# Mutating a minibinder against a MerR family regulator

The surface this binder covers is a mostly helical patch on a MerR family transcriptional regulator from Bacillales, where nonpolar side chains lie among charged ones. The binder is a helical miniprotein of 63 residues.

Target sequence: MNKTLNIREMSELTGLTAHTLRYYEKAGLLAPVSRDGQGYRSYTERDVEWVRFLRLLRDMDMPIQEMKRYSDLRSAGDSTVTERRLMLEEHQERVRRQLERLKEDMEKVEDKIRLYKQMEERVEAGHAE

Starting binder: MDIEDFVRQVMRDLAEDVSPSTIRRAIRETRRYARETGRENSPVLRKLIRLLRALLRKQEAQN

Co-folded model of the target and the binder:
Amino acid sequence: MNKTLNIREMSELTGLTAHTLRYYEKAGLLAPVSRDGQGYRSYTERDVEWVRFLRLLRDMDMPIQEMKRYSDLRSAGDSTVTERRLMLEEHQERVRRQLERLKEDMEKVEDKIRLYKQMEERVEAGHAE
Amino acid sequence: MDIEDFVRQVMRDLAEDVSPSTIRRAIRETRRYARETGRENSPVLRKLIRLLRALLRKQEAQN
């Protein structure tokens, strides 16, 4: 049985606003969305799954242009499976490096705080009667 | 503003003023940024919030 969804149902299932769904189509992240006999957008279950994946990529901080390249490769078919895998692996490594840098930067902030507290203690001790 | 720029700004703000009020503001701003940019599940922003909360607890425990 083929289930189709209107844009409101799609929005509820994917957590994206109707505006964002239209933007994803305009940006080329979706293939041109089918229209029903009344001219309204008609989404399939496969469209739901694809949009949920796009949301995951965006949650993982993939730039829109890279998402578009991934979408274009997917539309070209199975011949691009290796390149698509490499794109995801490269992005996963970028996120891993960002998490490591964040940890290092927070440690530097904590070190600076510790230094300032030591300086403050010396100043207060110097004012002791 | 992309995520790297946002994180950099948060770290710069903390380096200048590490008061509990600045840390709380950074948490609120990070949550707002995540919501507004569709990054509520971002591992980087979730990690930042976790680190900010740990820092806040440390600052409040110093009394």
């Amino acid at each position: 049985m083929n289930k189709t969804l209107n844009i409101r149902e799609m929005s509820e299932l994917t957590g994206l606003t109707a505006h964002t769904l239209r933007y994803y189509e305009k940006a080329g992240l979706l293939a041109p969305v089918s229209r029903d006999g009344q001219g309204y957008r008609s989404y399939t279950e496969r469209d739901v799954e694809w949009v949920r994946f796009l949301r995951l990529l965006r949650d993982m901080d993939m730039p829109i242009q890279e998402m578009k390249r991934y979408s274009d490769l997917r539309s070209a078919g199975d011949s691009t499976v290796t390149e698509r895998r490499l794109m995801l692996e490269e992005h996963q490594e970028r996120v891993r490096r960002q998490l490591e840098r964040l940890k290092e930067d927070m440690e530097k902030v904590e070190d600076k705080i510790r230094l300032y507290k030591q300086m403050e203690e010396r100043v207060e001790a110097g004012h002791a009667e | 503003m992309d995520i790297e720029d946002f994180v950099r700004q948060v770290m710069r703000d903390l380096a200048e003023d590490v008061s509990p009020s600045t840390i709380r503001r950074a948490i609120r701003e990070t949550r707002r940024y995540a919501r507004e940019t569709g990054r509520e599940n971002s591992p980087v922003l979730r990690k930042l919030i976790r680190l900010l909360r740990a820092l806040l607890r440390k600052q409040e425990a110093q009394n």

All structures and binding effects here are computed, and none is measured. Each variant is made from the current lead, the best design so far, and compared with it.

## p.Leu14Glu

Q: Tell me whether the p.Leu14Glu variant is predicted to gain or lose affinity for the target.

A: It loses a great deal of predicted affinity and is dropped. Leu14, in the binder's first helix, rests against target Val109. With glutamate, the complex cannot be modelled reliably. A carboxylate is probably costly to bury against a nonpolar side chain.

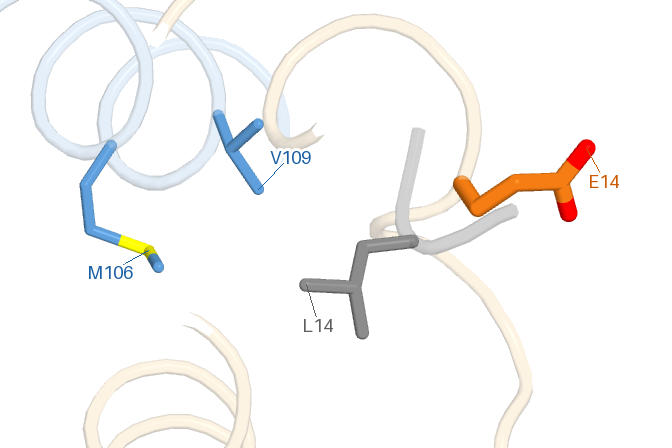
The p.Leu14Glu variant overlaid on the earlier design's pose near Met106 and Val109, with the old side chain gray, the new one orange and target residues blue. The close-ups each come from a single predicted structure, whose polar contacts are dashed; the description keeps to bonds found in a majority of the models.

## p.Leu14Lys

Q: Is p.Leu14Lys expected to be affinity-enhancing or affinity-reducing?

A: Expected to be strongly reducing, so Leu14 stays. Lysine also leaves the binder's placement uncertain. Since both charges fare badly, the likely problem is losing the hydrophobic contact with target Val109.

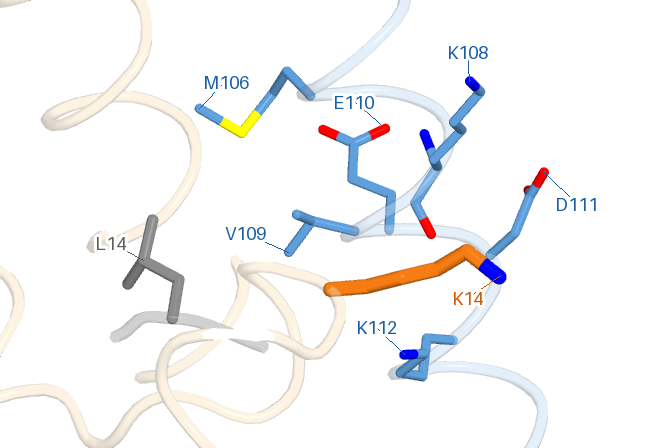
The p.Leu14Lys variant overlaid on the earlier design's pose near target Met106, Val109, Glu110 and Lys112.

## p.Leu48Tyr

Q: Would p.Leu48Tyr strengthen the binder's modelled grip on the target?

A: No, it weakens the predicted grip and is set aside. Leu48, in the binder's third helix, meets target Leu102. Tyrosine yields no trustworthy binding arrangement, perhaps because its rigid ring and hydroxyl fit poorly in a space suited to leucine.

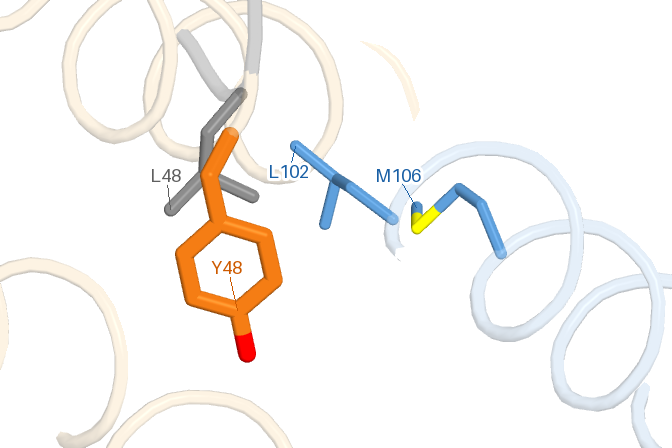
A close-up of p.Leu48Tyr with target Leu102 and Met106.

## p.Val44Pro

Q: Is the p.Val44Pro variant predicted to be a stronger or weaker binder than the current lead?

A: Weaker in the prediction, so it is discarded. Binder Val44, near the start of the third helix, lies against target Gln98 and Leu99. With proline, the docking becomes uncertain. Its ring removes a backbone NH and may distort this turn, directly after binder Pro43.

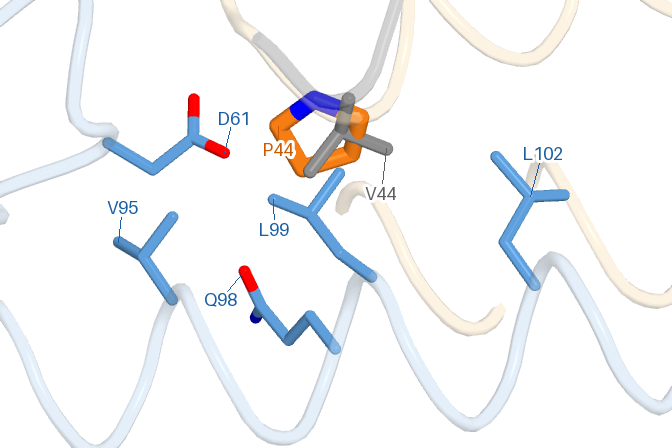
A close-up of p.Val44Pro with target Asp61, Gln98, Leu99 and Leu102.

## p.Val18Pro

Q: I'd welcome your opinion on whether p.Val18Pro pushes the predicted affinity up or down.

A: Up, by a large predicted margin, and this variant becomes the current lead. Binder position 18 lies in the loop after the first helix, and both valine and proline sit against target Ile113. The contacts alone do not explain the gain. Proline may stiffen the loop in a shape that suits binding.

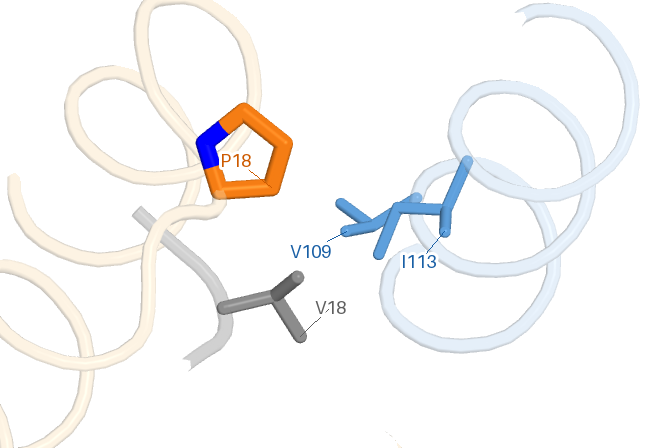
A close-up of p.Val18Pro with target Val109 and Ile113.

## p.Pro43Ile

Q: Tell me whether the p.Pro43Ile variant gains or loses modelled affinity.

A: It gains predicted affinity, and the current lead now carries both Pro18 and Ile43. At the start of the binder's third helix, Pro43 touches target Met60. Isoleucine keeps that contact, reaches target Leu99 and forms a main-chain hydrogen bond with the backbone of target Asp59. Binder Asn41 meanwhile loses its hydrogen bond and packing with that aspartate. The added hydrophobic contact and a backbone NH, which proline lacks, plausibly outweigh this loss.

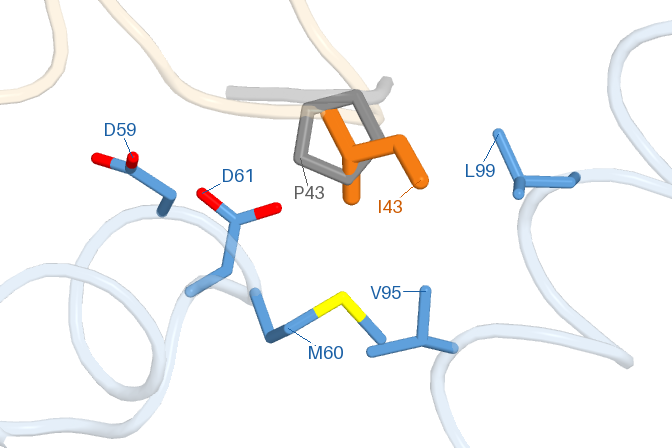
A close-up of p.Pro43Ile with target Asp59, Met60, Val95 and Leu99.

## p.Val44Asn

Q: Is p.Val44Asn expected to enhance or reduce affinity?

A: Expected to do neither, so Val44 remains. Asparagine trades packing against target Gln98 and Leu99 for hydrogen bonds to target Asp61 and Gln98, with its backbone also bonding to Asp61. Elsewhere, binder Ile43 reaches target Val95 and binder Gln59 reaches target Ile113. Polar contacts seem able to replace packing here, which suggests that proline's difficulty lies in the backbone.

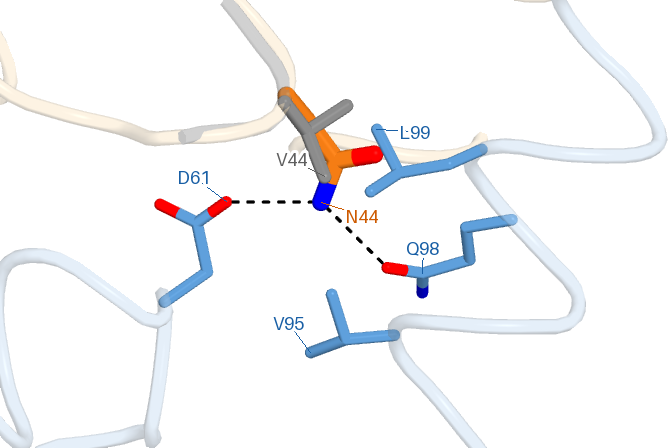
A close-up of p.Val44Asn with target Asp61, Val95, Gln98 and Leu99.

## p.Arg8Gln

Q: Would p.Arg8Gln tighten the predicted hold on the target?

A: No, predicted binding stays roughly where it was, and the current lead stands. Arg8, in the binder's first helix, sits near the similarly charged target Arg101. Glutamine removes that pairing but finds no lasting partner. Any repulsion is probably mild, perhaps screened by water.

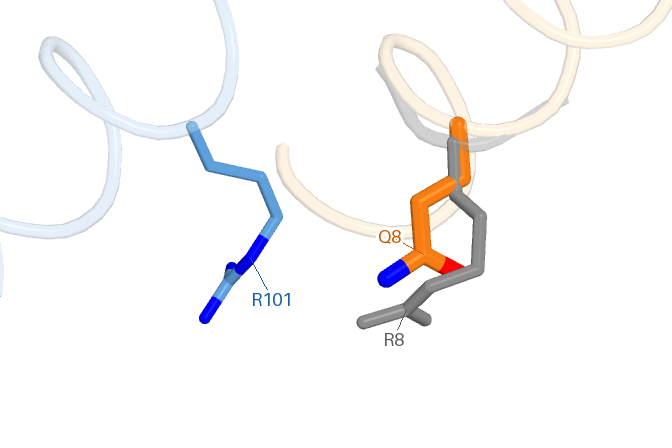
A close-up of p.Arg8Gln with target Arg101.

## p.Arg39Lys

Q: Is the p.Arg39Lys variant a stronger or weaker binder than the current lead in the model?

A: Neither; it is predicted to be about on par and is not adopted. Arg39, in a binder loop, lies near the positive target Arg58. Lysine makes no persistent target contact, while the backbone of binder Gly38 gains a hydrogen bond to that arginine. This loop seems able to rearrange at little cost.

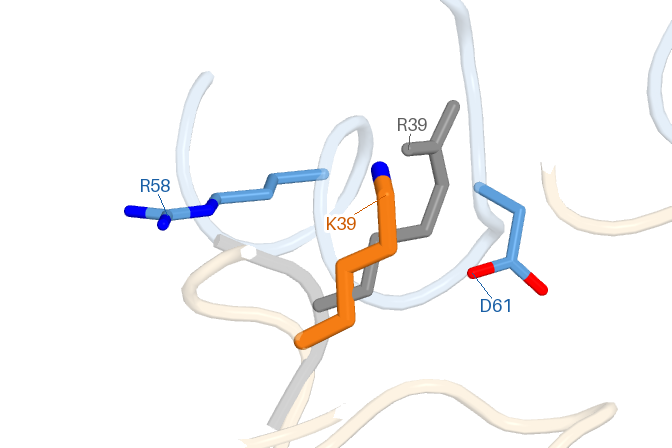
A close-up of p.Arg39Lys with target Arg58 and Asp61.

## p.Glu4Phe

Q: In your opinion, does p.Glu4Phe push the computed affinity up or down?

A: Neither direction, the prediction suggests, so Glu4 stays. Early in the binder's first helix, glutamate and phenylalanine both lean on target Gln98. The aromatic ring finds no new hydrophobic partner, which may be why it adds nothing.

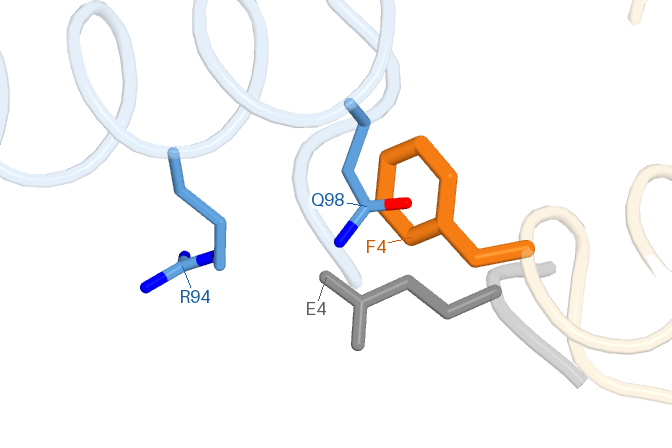
A close-up of p.Glu4Phe with target Arg94 and Gln98.

## p.Asn41Arg

Q: Tell me whether the p.Asn41Arg variant is expected to gain or lose affinity.

A: Neither; predicted affinity is about unchanged, and the mutation is left behind. In the current lead, loop residue Asn41 only grazes target Arg55 and Asp59. Arginine lies against both and forms a salt bridge with the aspartate, but also brings its positive charge near target Arg55. Attraction and repulsion may cancel.

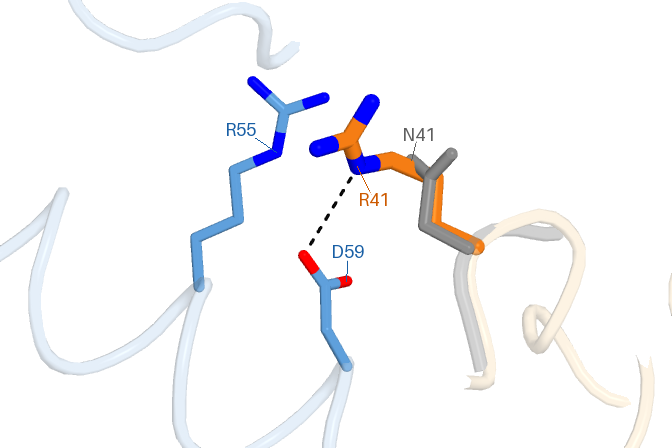
A close-up of p.Asn41Arg with target Arg55 and Asp59.

## p.Leu51Phe

Q: Is p.Leu51Phe expected to be affinity-enhancing or affinity-reducing?

A: Expected to be neither, so Leu51 is retained. From the binder's third helix, leucine contacts target Leu102 and Met106, whereas phenylalanine covers target Met106, Val109 and Glu110. Binder Lys47 loses contact with target Leu99, and binder Arg39 gains a salt bridge with target Asp61. The larger ring appears to shift the packing without improving it.

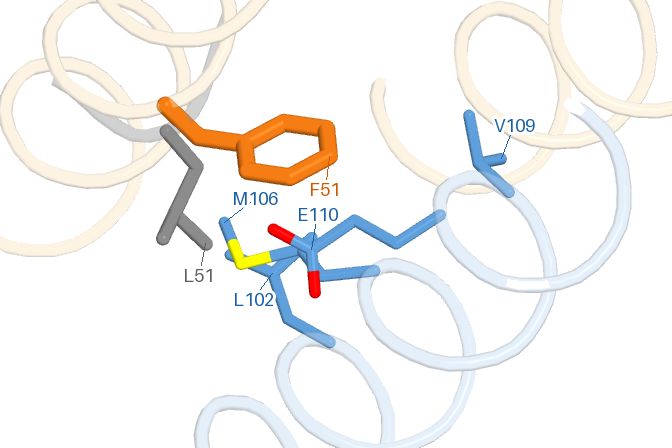
A close-up of p.Leu51Phe with target Leu102, Met106, Val109 and Glu110.

## p.Gln62Arg

Q: Would p.Gln62Arg strengthen the modelled grip?

A: No, predicted binding holds about level, and Gln62 stays. At the end of the binder's third helix, glutamine touches target Lys117 and hydrogen-bonds to it. Arginine still touches it but replaces the bond with neighbouring positive charges. That this costs so little suggests a peripheral, water-exposed contact.

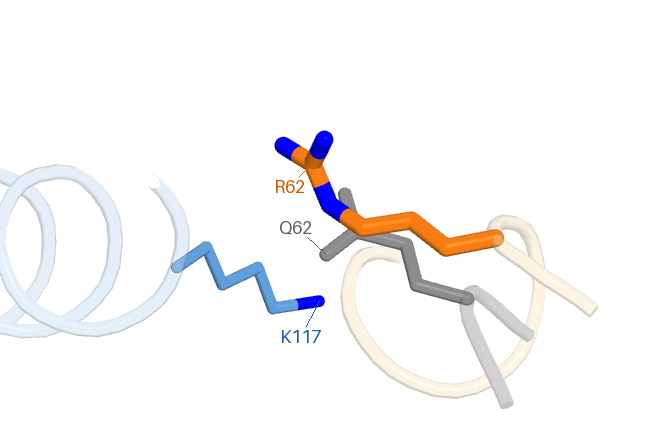
A close-up of p.Gln62Arg with target Lys117.

## p.Ser42Ile

Q: Is the p.Ser42Ile variant predicted to bind more strongly or more weakly than the current lead?

A: Far more weakly in the prediction, so it is rejected. Ser42, in the loop just before the binder's third helix, hydrogen-bonds to target Asp61. Isoleucine has no hydroxyl and bonds only through its backbone. Binder Ile43 gains contacts with target Asp61 and Val95, but the first helix loosens: binder Glu4 leaves target Gln98, binder Met11 leaves target Leu102, and binder Ala15 loses its hydrogen bond to target Lys112. The small polar serine probably helps seat the whole binder.

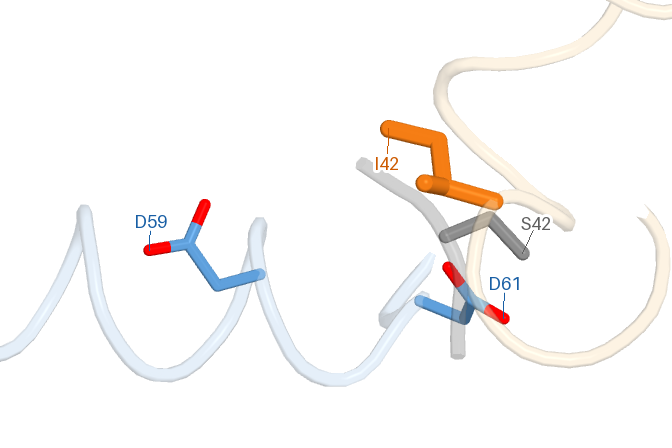
A close-up of p.Ser42Ile with target Asp59 and Asp61.

## p.Ala15Gly

Q: I'd welcome your view on whether p.Ala15Gly moves the predicted affinity up or down.

A: Neither direction, it seems from the model, and Ala15 is kept. This residue in the binder's first helix hydrogen-bonds to target Lys112 through its backbone. Glycine does the same, so the methyl group appears dispensable.

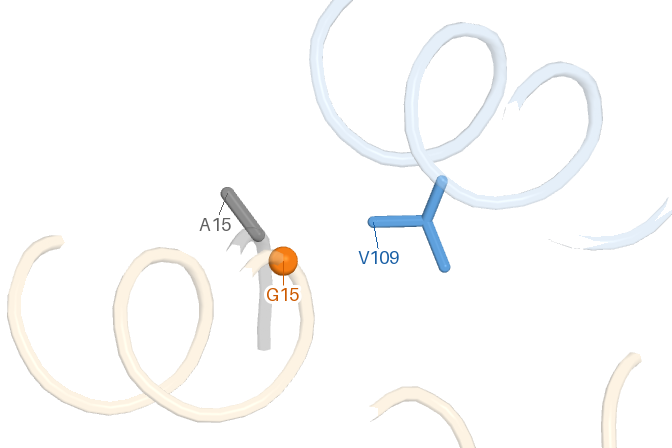
A close-up of p.Ala15Gly with target Val109.

## p.Glu4Leu

Q: Tell me whether the p.Glu4Leu variant gains or loses computed affinity.

A: Neither; predicted affinity is essentially the same, and the current lead is unchanged. Leucine only brushes target Gln98, which glutamate rests against, and binder Arg8 is no longer close to target Arg101. As with phenylalanine, added hydrophobicity seems to earn nothing at this edge.

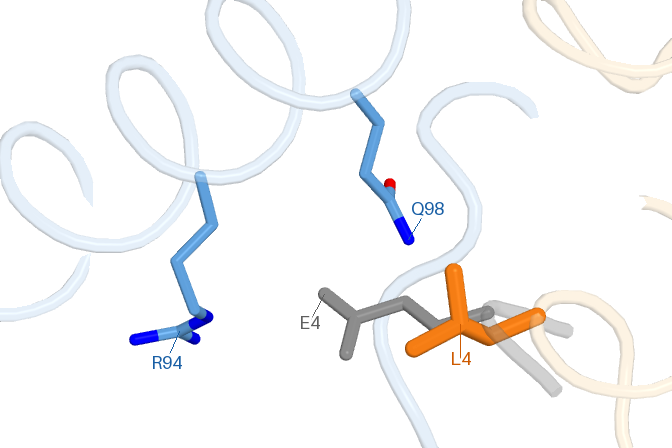
A close-up of p.Glu4Leu with target Arg94 and Gln98.

## p.Ile3Val

Q: Is p.Ile3Val expected to raise or lower affinity?

A: Expected to do neither, so Ile3 remains. Near the binder's N-terminus, isoleucine and the shorter valine both touch target Asp61. The extra carbon probably contributes little beside a charged partner.

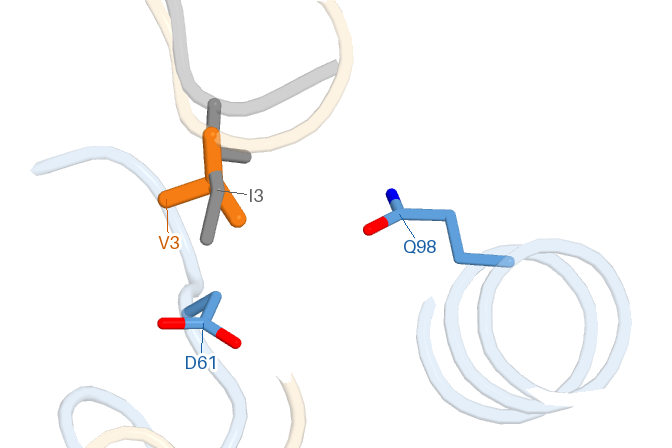
A close-up of p.Ile3Val with target Asp61 and Gln98.

## p.Pro18Arg

Q: Would p.Pro18Arg strengthen the binder's predicted grip?

A: No, it weakens the modelled grip, and Pro18 stays. Proline contacts target Ile113, while arginine spreads across target Val109, Lys112, Ile113 and Tyr116. However, binder Ala15 loses its backbone hydrogen bond to target Lys112. Both valine and arginine fall short of proline, suggesting that loop shape matters more here than breadth of contact.

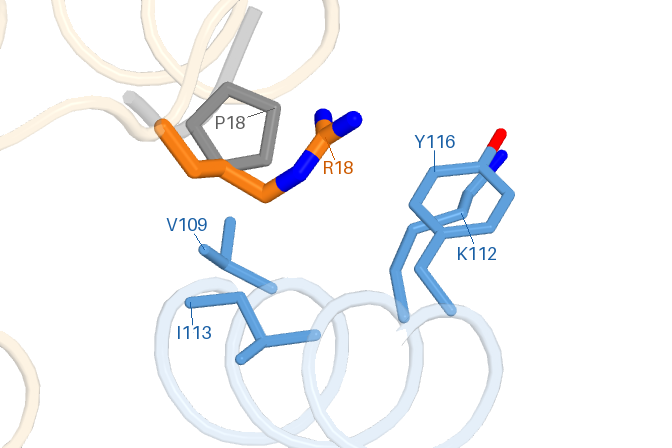
A close-up of p.Pro18Arg with target Val109, Lys112, Ile113 and Tyr116.

## The resulting design

The best design overall is p.Val18Pro + p.Pro43Ile. It is predicted to bind far better than the starting design, and its interface is modelled with confidence.

Final binder: MDIEDFVRQVMRDLAEDPSPSTIRRAIRETRRYARETGRENSIVLRKLIRLLRALLRKQEAQN

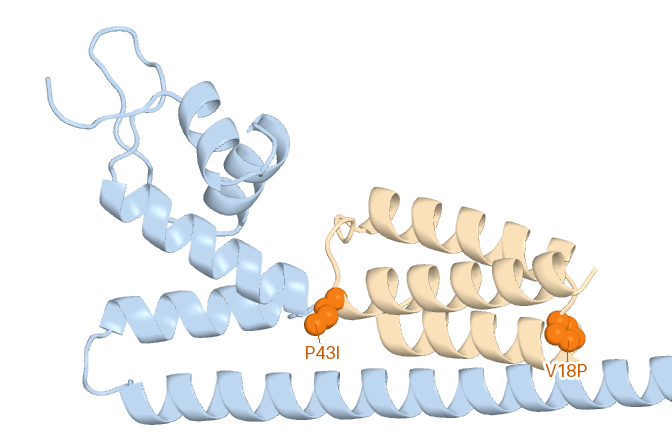
The whole final complex, with the target pale blue, the binder pale orange and the side chains that differ from the start as orange spheres.

## What this target wants from a binder

The predictions favor hydrophobic coverage of target Leu99, Leu102, Met106, Val109 and Ile113. Binder Leu14 and Leu48 appear important, and Leu51 can become phenylalanine without predicted gain. Binder Met11, Lys47 and Leu55 also cover this strip, though they are untested.

At one end, the predictions favor a rigid proline at binder position 18, against target Ile113. At the other, they favor serine at binder position 42, bonding to target Asp61, followed by isoleucine at 43, which meets target Met60 and Leu99 and bonds to the backbone of target Asp59. Binder position 44 accepts valine or asparagine.

They disfavor charge at binder position 14, arginine at 18, isoleucine at 42, proline at 44 and tyrosine at 48. The mutations tried at binder positions 3, 4, 8, 15, 39, 41 and 62 make little predicted difference, even when they add a salt bridge or separate like charges.